# Side-chain edits in an antibody Fv against proteasome assembly chaperone 3

The starting design was an antibody Fv that could not be placed on its target with any certainty. That target was proteasome assembly chaperone 3 from the yeast family Metschnikowiaceae. All structures and binding effects described here were computed, not measured.

Target sequence: MNANDKLQAQKQTCTISASFGSDNIDFHSISFTDKLILNIMVNGAMDASFDIPLLTLSTINRSIQQEDSLGPEPVVLMGDPNNLKAQLIASQVGKVVSQLREPRNVILSISSRWFGKADGIAEGDFEKLMFVLQNVKTLLD

Starting design: VH: QVQLVQSGAEVKKPGASVKVSCKASGYLSAYDSIHWVRQAPGQGLEWMGYIYPGDGLTKYNEKFKGKATMTSDTSASTAYMELSSLRSDDTAVYYCARQNFLYNLVLDYWGQGTTVTVSS VL: DIVMTQSPSTLSASVGDRVTITCKASQSIIIRLAWYQQKPGKAPKLLISDASTLRSGVPSRFSGSGSGTEFTLTISSLQPDDFATYFCQQAFSLPFTFGQGTKLEIK

The predicted pose of the binder on its target:
Amino acid sequence: MNANDKLQAQKQTCTISASFGSDNIDFHSISFTDKLILNIMVNGAMDASFDIPLLTLSTINRSIQQEDSLGPEPVVLMGDPNNLKAQLIASQVGKVVSQLREPRNVILSISSRWFGKADGIAEGDFEKLMFVLQNVKTLLD
Amino acid sequence: QVQLVQSGAEVKKPGASVKVSCKASGYLSAYDSIHWVRQAPGQGLEWMGYIYPGDGLTKYNEKFKGKATMTSDTSASTAYMELSSLRSDDTAVYYCARQNFLYNLVLDYWGQGTTVTVSS
Amino acid sequence: DIVMTQSPSTLSASVGDRVTITCKASQSIIIRLAWYQQKPGKAPKLLISDASTLRSGVPSRFSGSGSGTEFTLTISSLQPDDFATYFCQQAFSLPFTFGQGTKLEIK
């Protein structure tokens, strides 16, 4: 990275689209120096948003203790704050981002209803999470 | 930390069935799945499927549908895999391995393996 | 099913050597690749996930790289404890599939 890239708060927009069965999933990012906007739309829809504070002191401390870490704790901005599965998915996305990029806060939006309605794991949830994480890695790598 | 302890070696005749157990130490959360992987003598590894012991949710490799049946006993933190209509080419070591939805999507803890020998 | 092909099948090396094991996927798996170590009579042990992420407790002499269809596991300075069979595994789509293995032997 040259000096000009370092001196500029660059907005960089990336988009990829992929299919999961009959569903169309769009992955969209907007990169800033200290923040990443990440949108994961299922058939054009999103219903939950999170602030994933990867630049906080608590996130730095958890990185030191990575081996049993659940990843960064998301703050619910929009959606059902009692949807623990959506929060865990957000934490997993944050963990992946921290492995690919210098730490930054992430504003994540997803379709929580795509991951089933019930508490716990529903049929297909494992495959859907694998799909999301691999495409986030493609988008940001 | 998770430890997986499997049942002991089995010797069976063709046509029989065998049920292998995989007991997890401590508590398995709703986000823990147990995967089954086989290794024939001198051969590589084959993924057979997974089960979520909490609610019995399963997924099978198509190759093993009808051959393998995965079940669980949540109160005992134990997963089971039954192989039916055994043939000599079912001779292998069968491993169970844990995947946790919250940590990673790969197999991070493995049982010691159960050797199943099918001979006439 | 995604076919994973490892090379070499057998590798002879001495303590202190730098060794490299290659894994090729029949289609792009992006970076969804894991590496396992297996010693005789023992279960596989996870070393690396997502092509390059080292599991906690794995020595730093182990490293992984690659994306798409070609991946490598490198041991920078071989130790006596490293003589084992190594497997790659794609975690891109079900069924999960493994490479045939690379046996690393003492010279």

Binder residues are marked HC for the heavy chain or LC for the light chain, and are numbered sequentially along each chain. Each mutant was compared with its parent, the best design up to that point.

## HC F101→Y

The edit HC F101→Y, in CDR-H3, was predicted to be harmful. It added a hydroxyl to the tip of an aromatic ring, a group that is costly to bury without a hydrogen-bond partner. Neither parent nor mutant had a reliable position on the target, however, so contacts could not explain the result. Phenylalanine was kept.

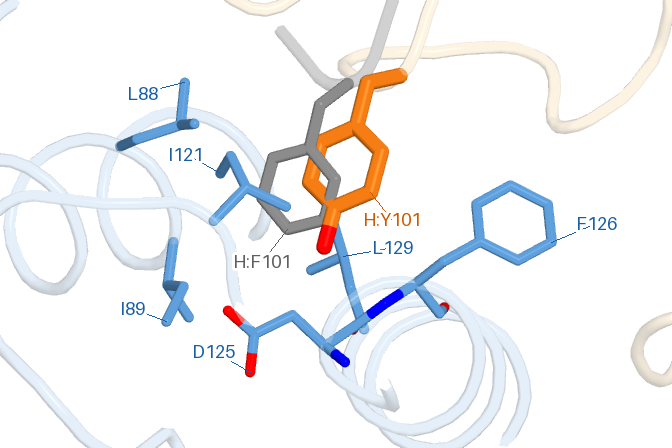
HC F101→Y is shown with the old side chain in gray, the new one in orange and target residues, including L88, I121, F126 and L129, in blue. In every panel, a dashed line is a polar contact in that particular model; a bond that most other predictions lack is treated as absent in the text.

## HC Y103→A

HC Y103→A, also in CDR-H3, was computed to be roughly neutral. Losing a whole aromatic ring is a large chemical change, but the binding geometry was uncertain both before and after it. The comparison therefore said little about what this tyrosine might do in a well-formed interface, and the parent was retained.

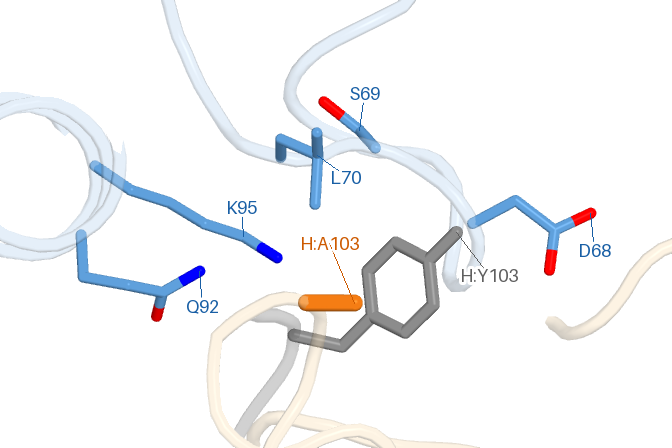
HC Y103→A is shown with target residues D68, S69, L70, Q92 and K95.

## LC I31→F

The calculation strongly favored LC I31→F, in CDR-L1. The Fv now took up a well-defined position, with the new phenylalanine lying against V96 and Q99 on a target helix.

Phenylalanine reaches farther than isoleucine and presents a broad, flat face. It probably covered the target's valine and the methylene groups of its glutamine well enough to help anchor one orientation. This mutant became the parent.

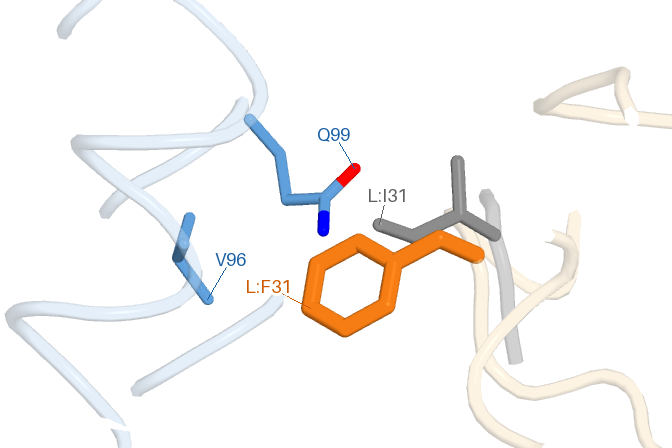
LC I31→F is shown with target V96 and Q99, the old binder superimposed on the new pose.

## LC D50→P

LC D50→P, in CDR-L2, was predicted to weaken binding greatly. In the parent, the aspartate rested against target K95 and formed a salt bridge with it. With proline there, the Fv could no longer be placed reliably.

Proline removes the negative charge that complemented the lysine, and it also restricts the backbone. Either effect could have contributed, and this mutant did not separate them. The aspartate stayed.

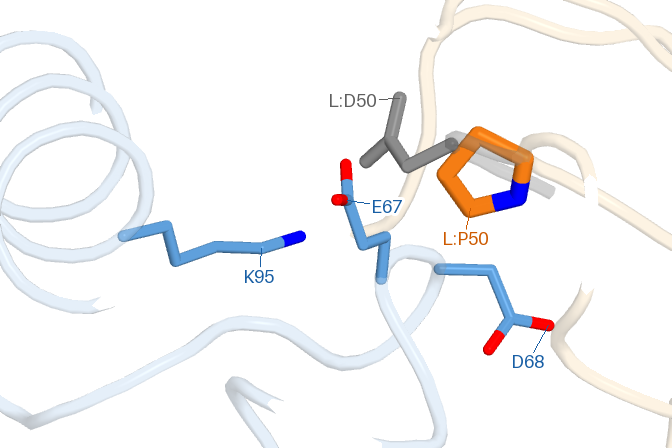
LC D50→P is shown with target E67, D68 and K95.

## LC I30→L

LC I30→L, in CDR-L1, was computed to be favorable. Isoleucine had contacted target L133 and K137, one helical turn apart. Leucine kept both contacts and also reached target Q134.

The two side chains are isomers of similar hydrophobicity, so the gain most likely came from shape. Leucine branches one carbon farther from the backbone, which may have spread its methyl groups more effectively over the helix. The edit was carried forward alongside LC F31.

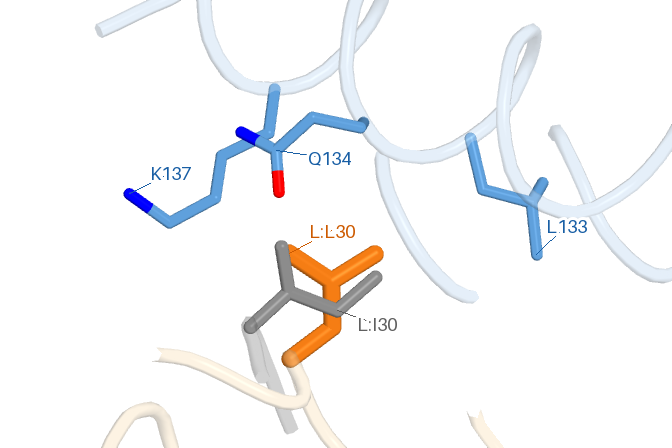
LC I30→L is shown with target L133, Q134 and K137.

## LC L94→H

In CDR-L3, LC L94→H was predicted to be harmless but brought no clear gain. Leucine had lain against target F126. Histidine preserved that contact and added a hydrogen bond to target E127.

A new hydrogen bond need not improve an interface, because both partners must give up interactions with water to form it. That cost may have canceled the benefit here. The parent kept its leucine.

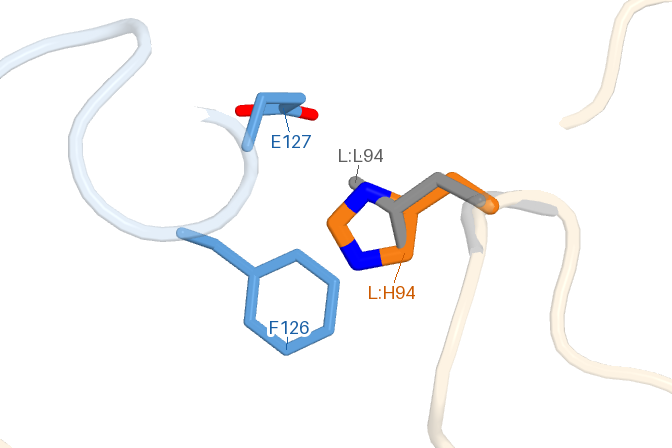
LC L94→H is shown with target F126 and E127.

## HC L102→Q

The CDR-H3 edit HC L102→Q was strongly disfavored by the calculation. The parent's leucine made a hydrophobic contact with target L84, whereas the mutant had no dependable binding geometry.

Glutamine is comparable to leucine in size but ends in a polar amide, to which a target leucine can offer no hydrogen bond. The result suggested that this position needed a nonpolar surface, and the edit was dropped.

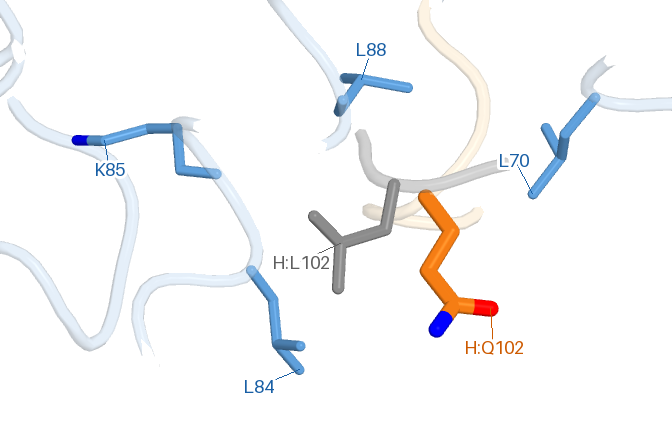
HC L102→Q is shown with target L70, L84, K85 and L88, the mutant superimposed on the parent's pose.

## LC R32→H

LC R32→H, in CDR-L1, was computed to be highly unfavorable. Arginine had rested on target M130, while histidine only grazed target V96 and L133. The Fv also shifted. HC Y50 gained contact with target F126 and a hydrogen bond to target E127, and HC F101 reached target L129. In exchange, HC K59 lost its salt bridge to target E127, LC L30 left target L133, and LC F92 left target M130.

Arginine can pack through its long, flexible stem as well as carry a charge. The shorter histidine probably could not reproduce that fit against methionine, and arginine was retained.

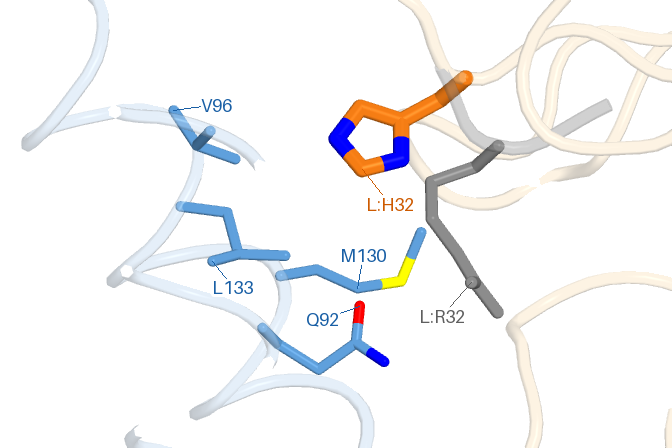
LC R32→H is shown with target Q92, V96, M130 and L133.

## HC Y103→H

HC Y103→H was predicted to be very harmful. In the parent, the tyrosine lay against D68 in a target loop. With the smaller, more polar histidine, the placement of the Fv became uncertain, so tyrosine stayed.

Alanine at this position had made little difference, but it was tested in a design with no settled geometry to lose. The tyrosine may have mattered only once the surrounding interface had formed. Because their parents differed, the two mutants did not establish that alanine suited the site better than histidine.

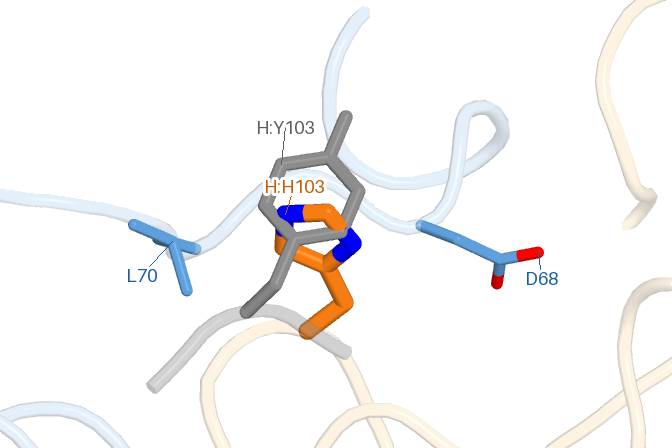
HC Y103→H is shown with target D68 and L70.

## LC S93→R

The calculation heavily disfavored LC S93→R, in CDR-L3. Serine had only brushed target F126, and arginine made similarly slight contact with target M130. As the Fv moved, HC Y31 met target L88, and HC Y50 contacted target F126 and hydrogen-bonded to target E127. However, HC Y31 lost its hydrogen bond to the backbone of target G120, and HC F101 came away from target K85 and L88.

A residue with little direct contact may still need to be small. The likeliest reading was that the parent's orientation could not accommodate a long, charged side chain here. Serine was kept.

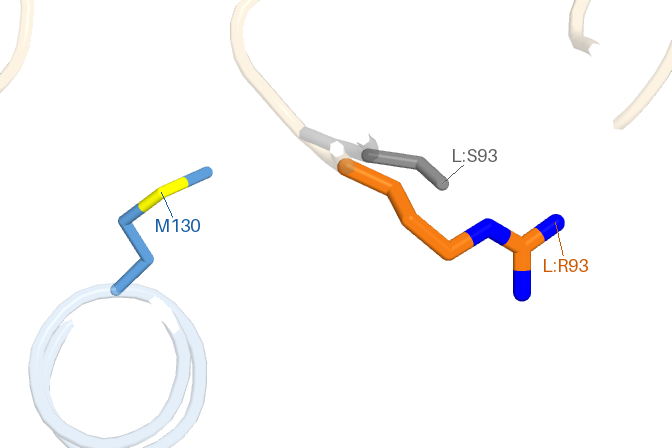
LC S93→R is shown with target M130, the old binder superimposed on the new pose.

## LC R55→Y

LC R55→Y, in CDR-L2, was predicted to weaken binding substantially. Arginine had made marginal contact with target D68, and tyrosine made marginal contact with target E67. The Fv shifted, and HC F101 lost its contact with target K85.

Such light local contacts did not account for so large an effect. Target E67 and D68 are both acidic, though, and a positive charge can attract them without close packing. Loss of that attraction was a plausible cause. The edit was not adopted.

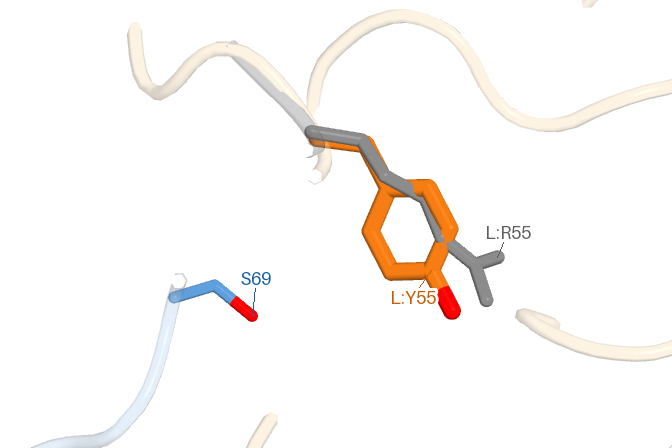
LC R55→Y is shown with target S69, the old binder overlaid on the new pose.

## HC Y31→L

In CDR-H1, HC Y31→L was computed to be very unfavorable. Tyrosine had stretched along target loop residues D119, G120 and I121 and hydrogen-bonded to the glycine's backbone. Leucine still touched target G120 and I121 but lost both the aspartate contact and the hydrogen bond.

Elsewhere, HC L102 reached target L88, LC S56 met target E67, and LC R32 formed a hydrogen bond to target Q92. These gains did not compensate, which suggested that hydrophobic contact alone was not enough for this loop. Tyrosine remained.

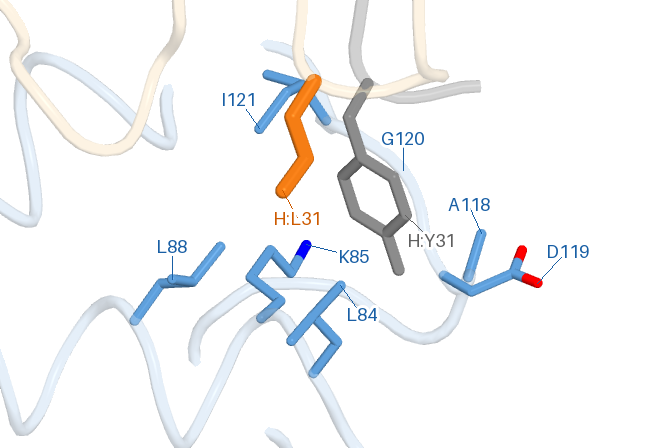
HC Y31→L is shown with target residues including L88, D119, G120 and I121.

## LC L30→Q

LC L30→Q was predicted to be markedly harmful. Leucine's contacts with target L133, Q134 and K137 gave way to a hydrogen bond between glutamine and target T138. The Fv moved, breaking the salt bridge from HC K59 to target E127 and separating HC F101 from target K85 and L88.

Taken with the earlier isoleucine comparison, this pointed to a site that preferred a nonpolar side chain of the appropriate shape. A hydrogen bond farther along the target was apparently a poor substitute, and leucine was retained.

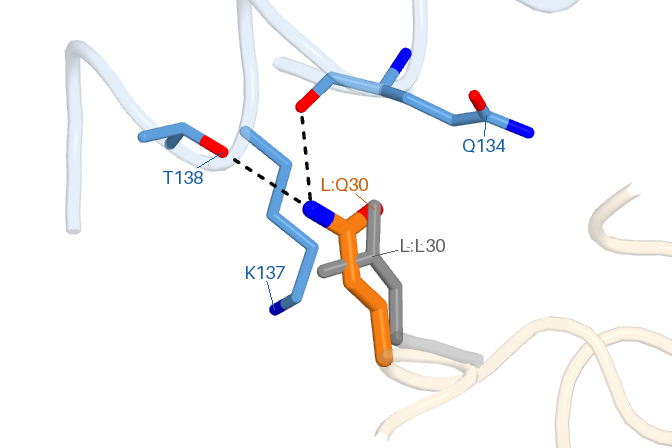
LC L30→Q is shown with target Q134, K137 and T138, the old binder superimposed on the new pose.

## HC Y31→N

HC Y31→N was strongly disfavored by the calculation. Asparagine gave up tyrosine's contacts with target D119, G120 and I121, including the backbone hydrogen bond, and lay against target L88 instead. In the shifted complex, HC F101 reached target L129, and HC L105 met target F126 and L129. Meanwhile HC L102, LC L30 and LC F92 lost their respective contacts with target L84, L133 and M130.

Neither nonpolar leucine nor polar asparagine had replaced tyrosine. The target loop probably required its combination of reach, ring surface and hydrogen bonding. The parent was unchanged.

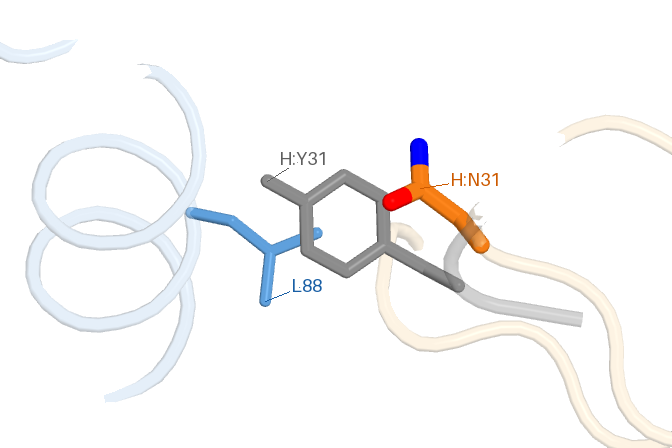
HC Y31→N is shown with target L88, the old binder overlaid on the new pose.

## HC Q99→F

HC Q99→F, in CDR-H3, was predicted to be helpful. Glutamine had made no consistent contact with the target, whereas phenylalanine reached target F126. Nearby, HC L105 also gained contact with target F126, and HC F101 with target L129.

The ring probably filled out a hydrophobic cluster around the target's phenylalanine and helped the rest of the loop settle against the helix. The edit was kept.

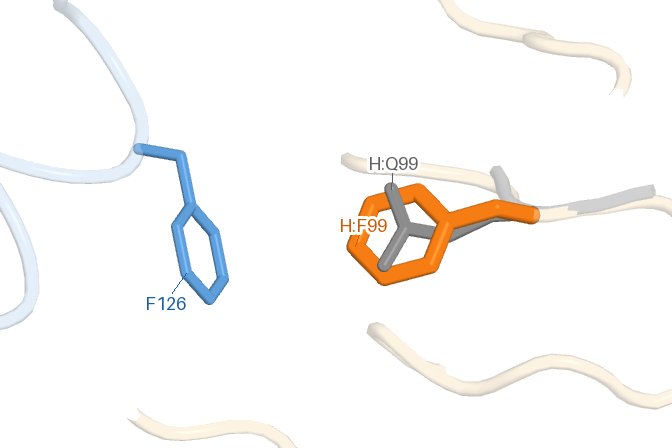
HC Q99→F is shown with target F126.

## LC I31→F + LC I30→L + HC Q99→F

The best design of the series combined these three edits. It was computed to be far more favorable than the starting design, and its interface was predicted with confidence.

Final design: VH: QVQLVQSGAEVKKPGASVKVSCKASGYLSAYDSIHWVRQAPGQGLEWMGYIYPGDGLTKYNEKFKGKATMTSDTSASTAYMELSSLRSDDTAVYYCARFNFLYNLVLDYWGQGTTVTVSS VL: DIVMTQSPSTLSASVGDRVTITCKASQSILFRLAWYQQKPGKAPKLLISDASTLRSGVPSRFSGSGSGTEFTLTISSLQPDDFATYFCQQAFSLPFTFGQGTKLEIK

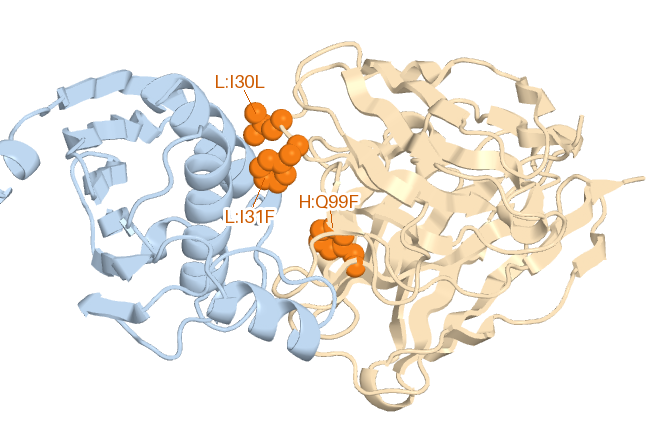
The whole final complex is shown with the target in pale blue, the binder in pale orange and the side chains that differ from the start as orange spheres.

## What the predictions favored against this target

The predictions favored a hydrophobic center built around target F126, which was surrounded by HC F99, HC F101, HC L105, LC L94 and LC F96. HC F101 also extended to target K85, L88, I121, D125 and L129, while nonpolar HC L102 covered target L84. Along the target helices, the preferred residues were leucine at LC 30, phenylalanine at LC 31 and the long arginine at LC 32, which shared target M130 with LC F92. Tyrosine was favored at HC 31, against target D119 to I121, although its earlier backbone hydrogen bond was not among the final contacts.

Complementary charges completed the modelled interface. LC D50 paired with target K95, LC R55 with target E67 and D68, HC K59 with target E127, and HC D55 with target K117. The last two pairs were not tested by direct edits.

The calculation disfavored glutamine in place of the interface leucines at LC 30 and HC 102, smaller side chains at HC 31 and LC 32, and the edits that removed charge at LC 50 and LC 55. It also disfavored histidine at HC 103, arginine at LC 93 and, in the starting design, tyrosine at HC 101. No mutant that gained a hydrogen bond at the edited position improved on its parent. The predicted gains all came from aromatic or aliphatic side chains fitted against the target's helices.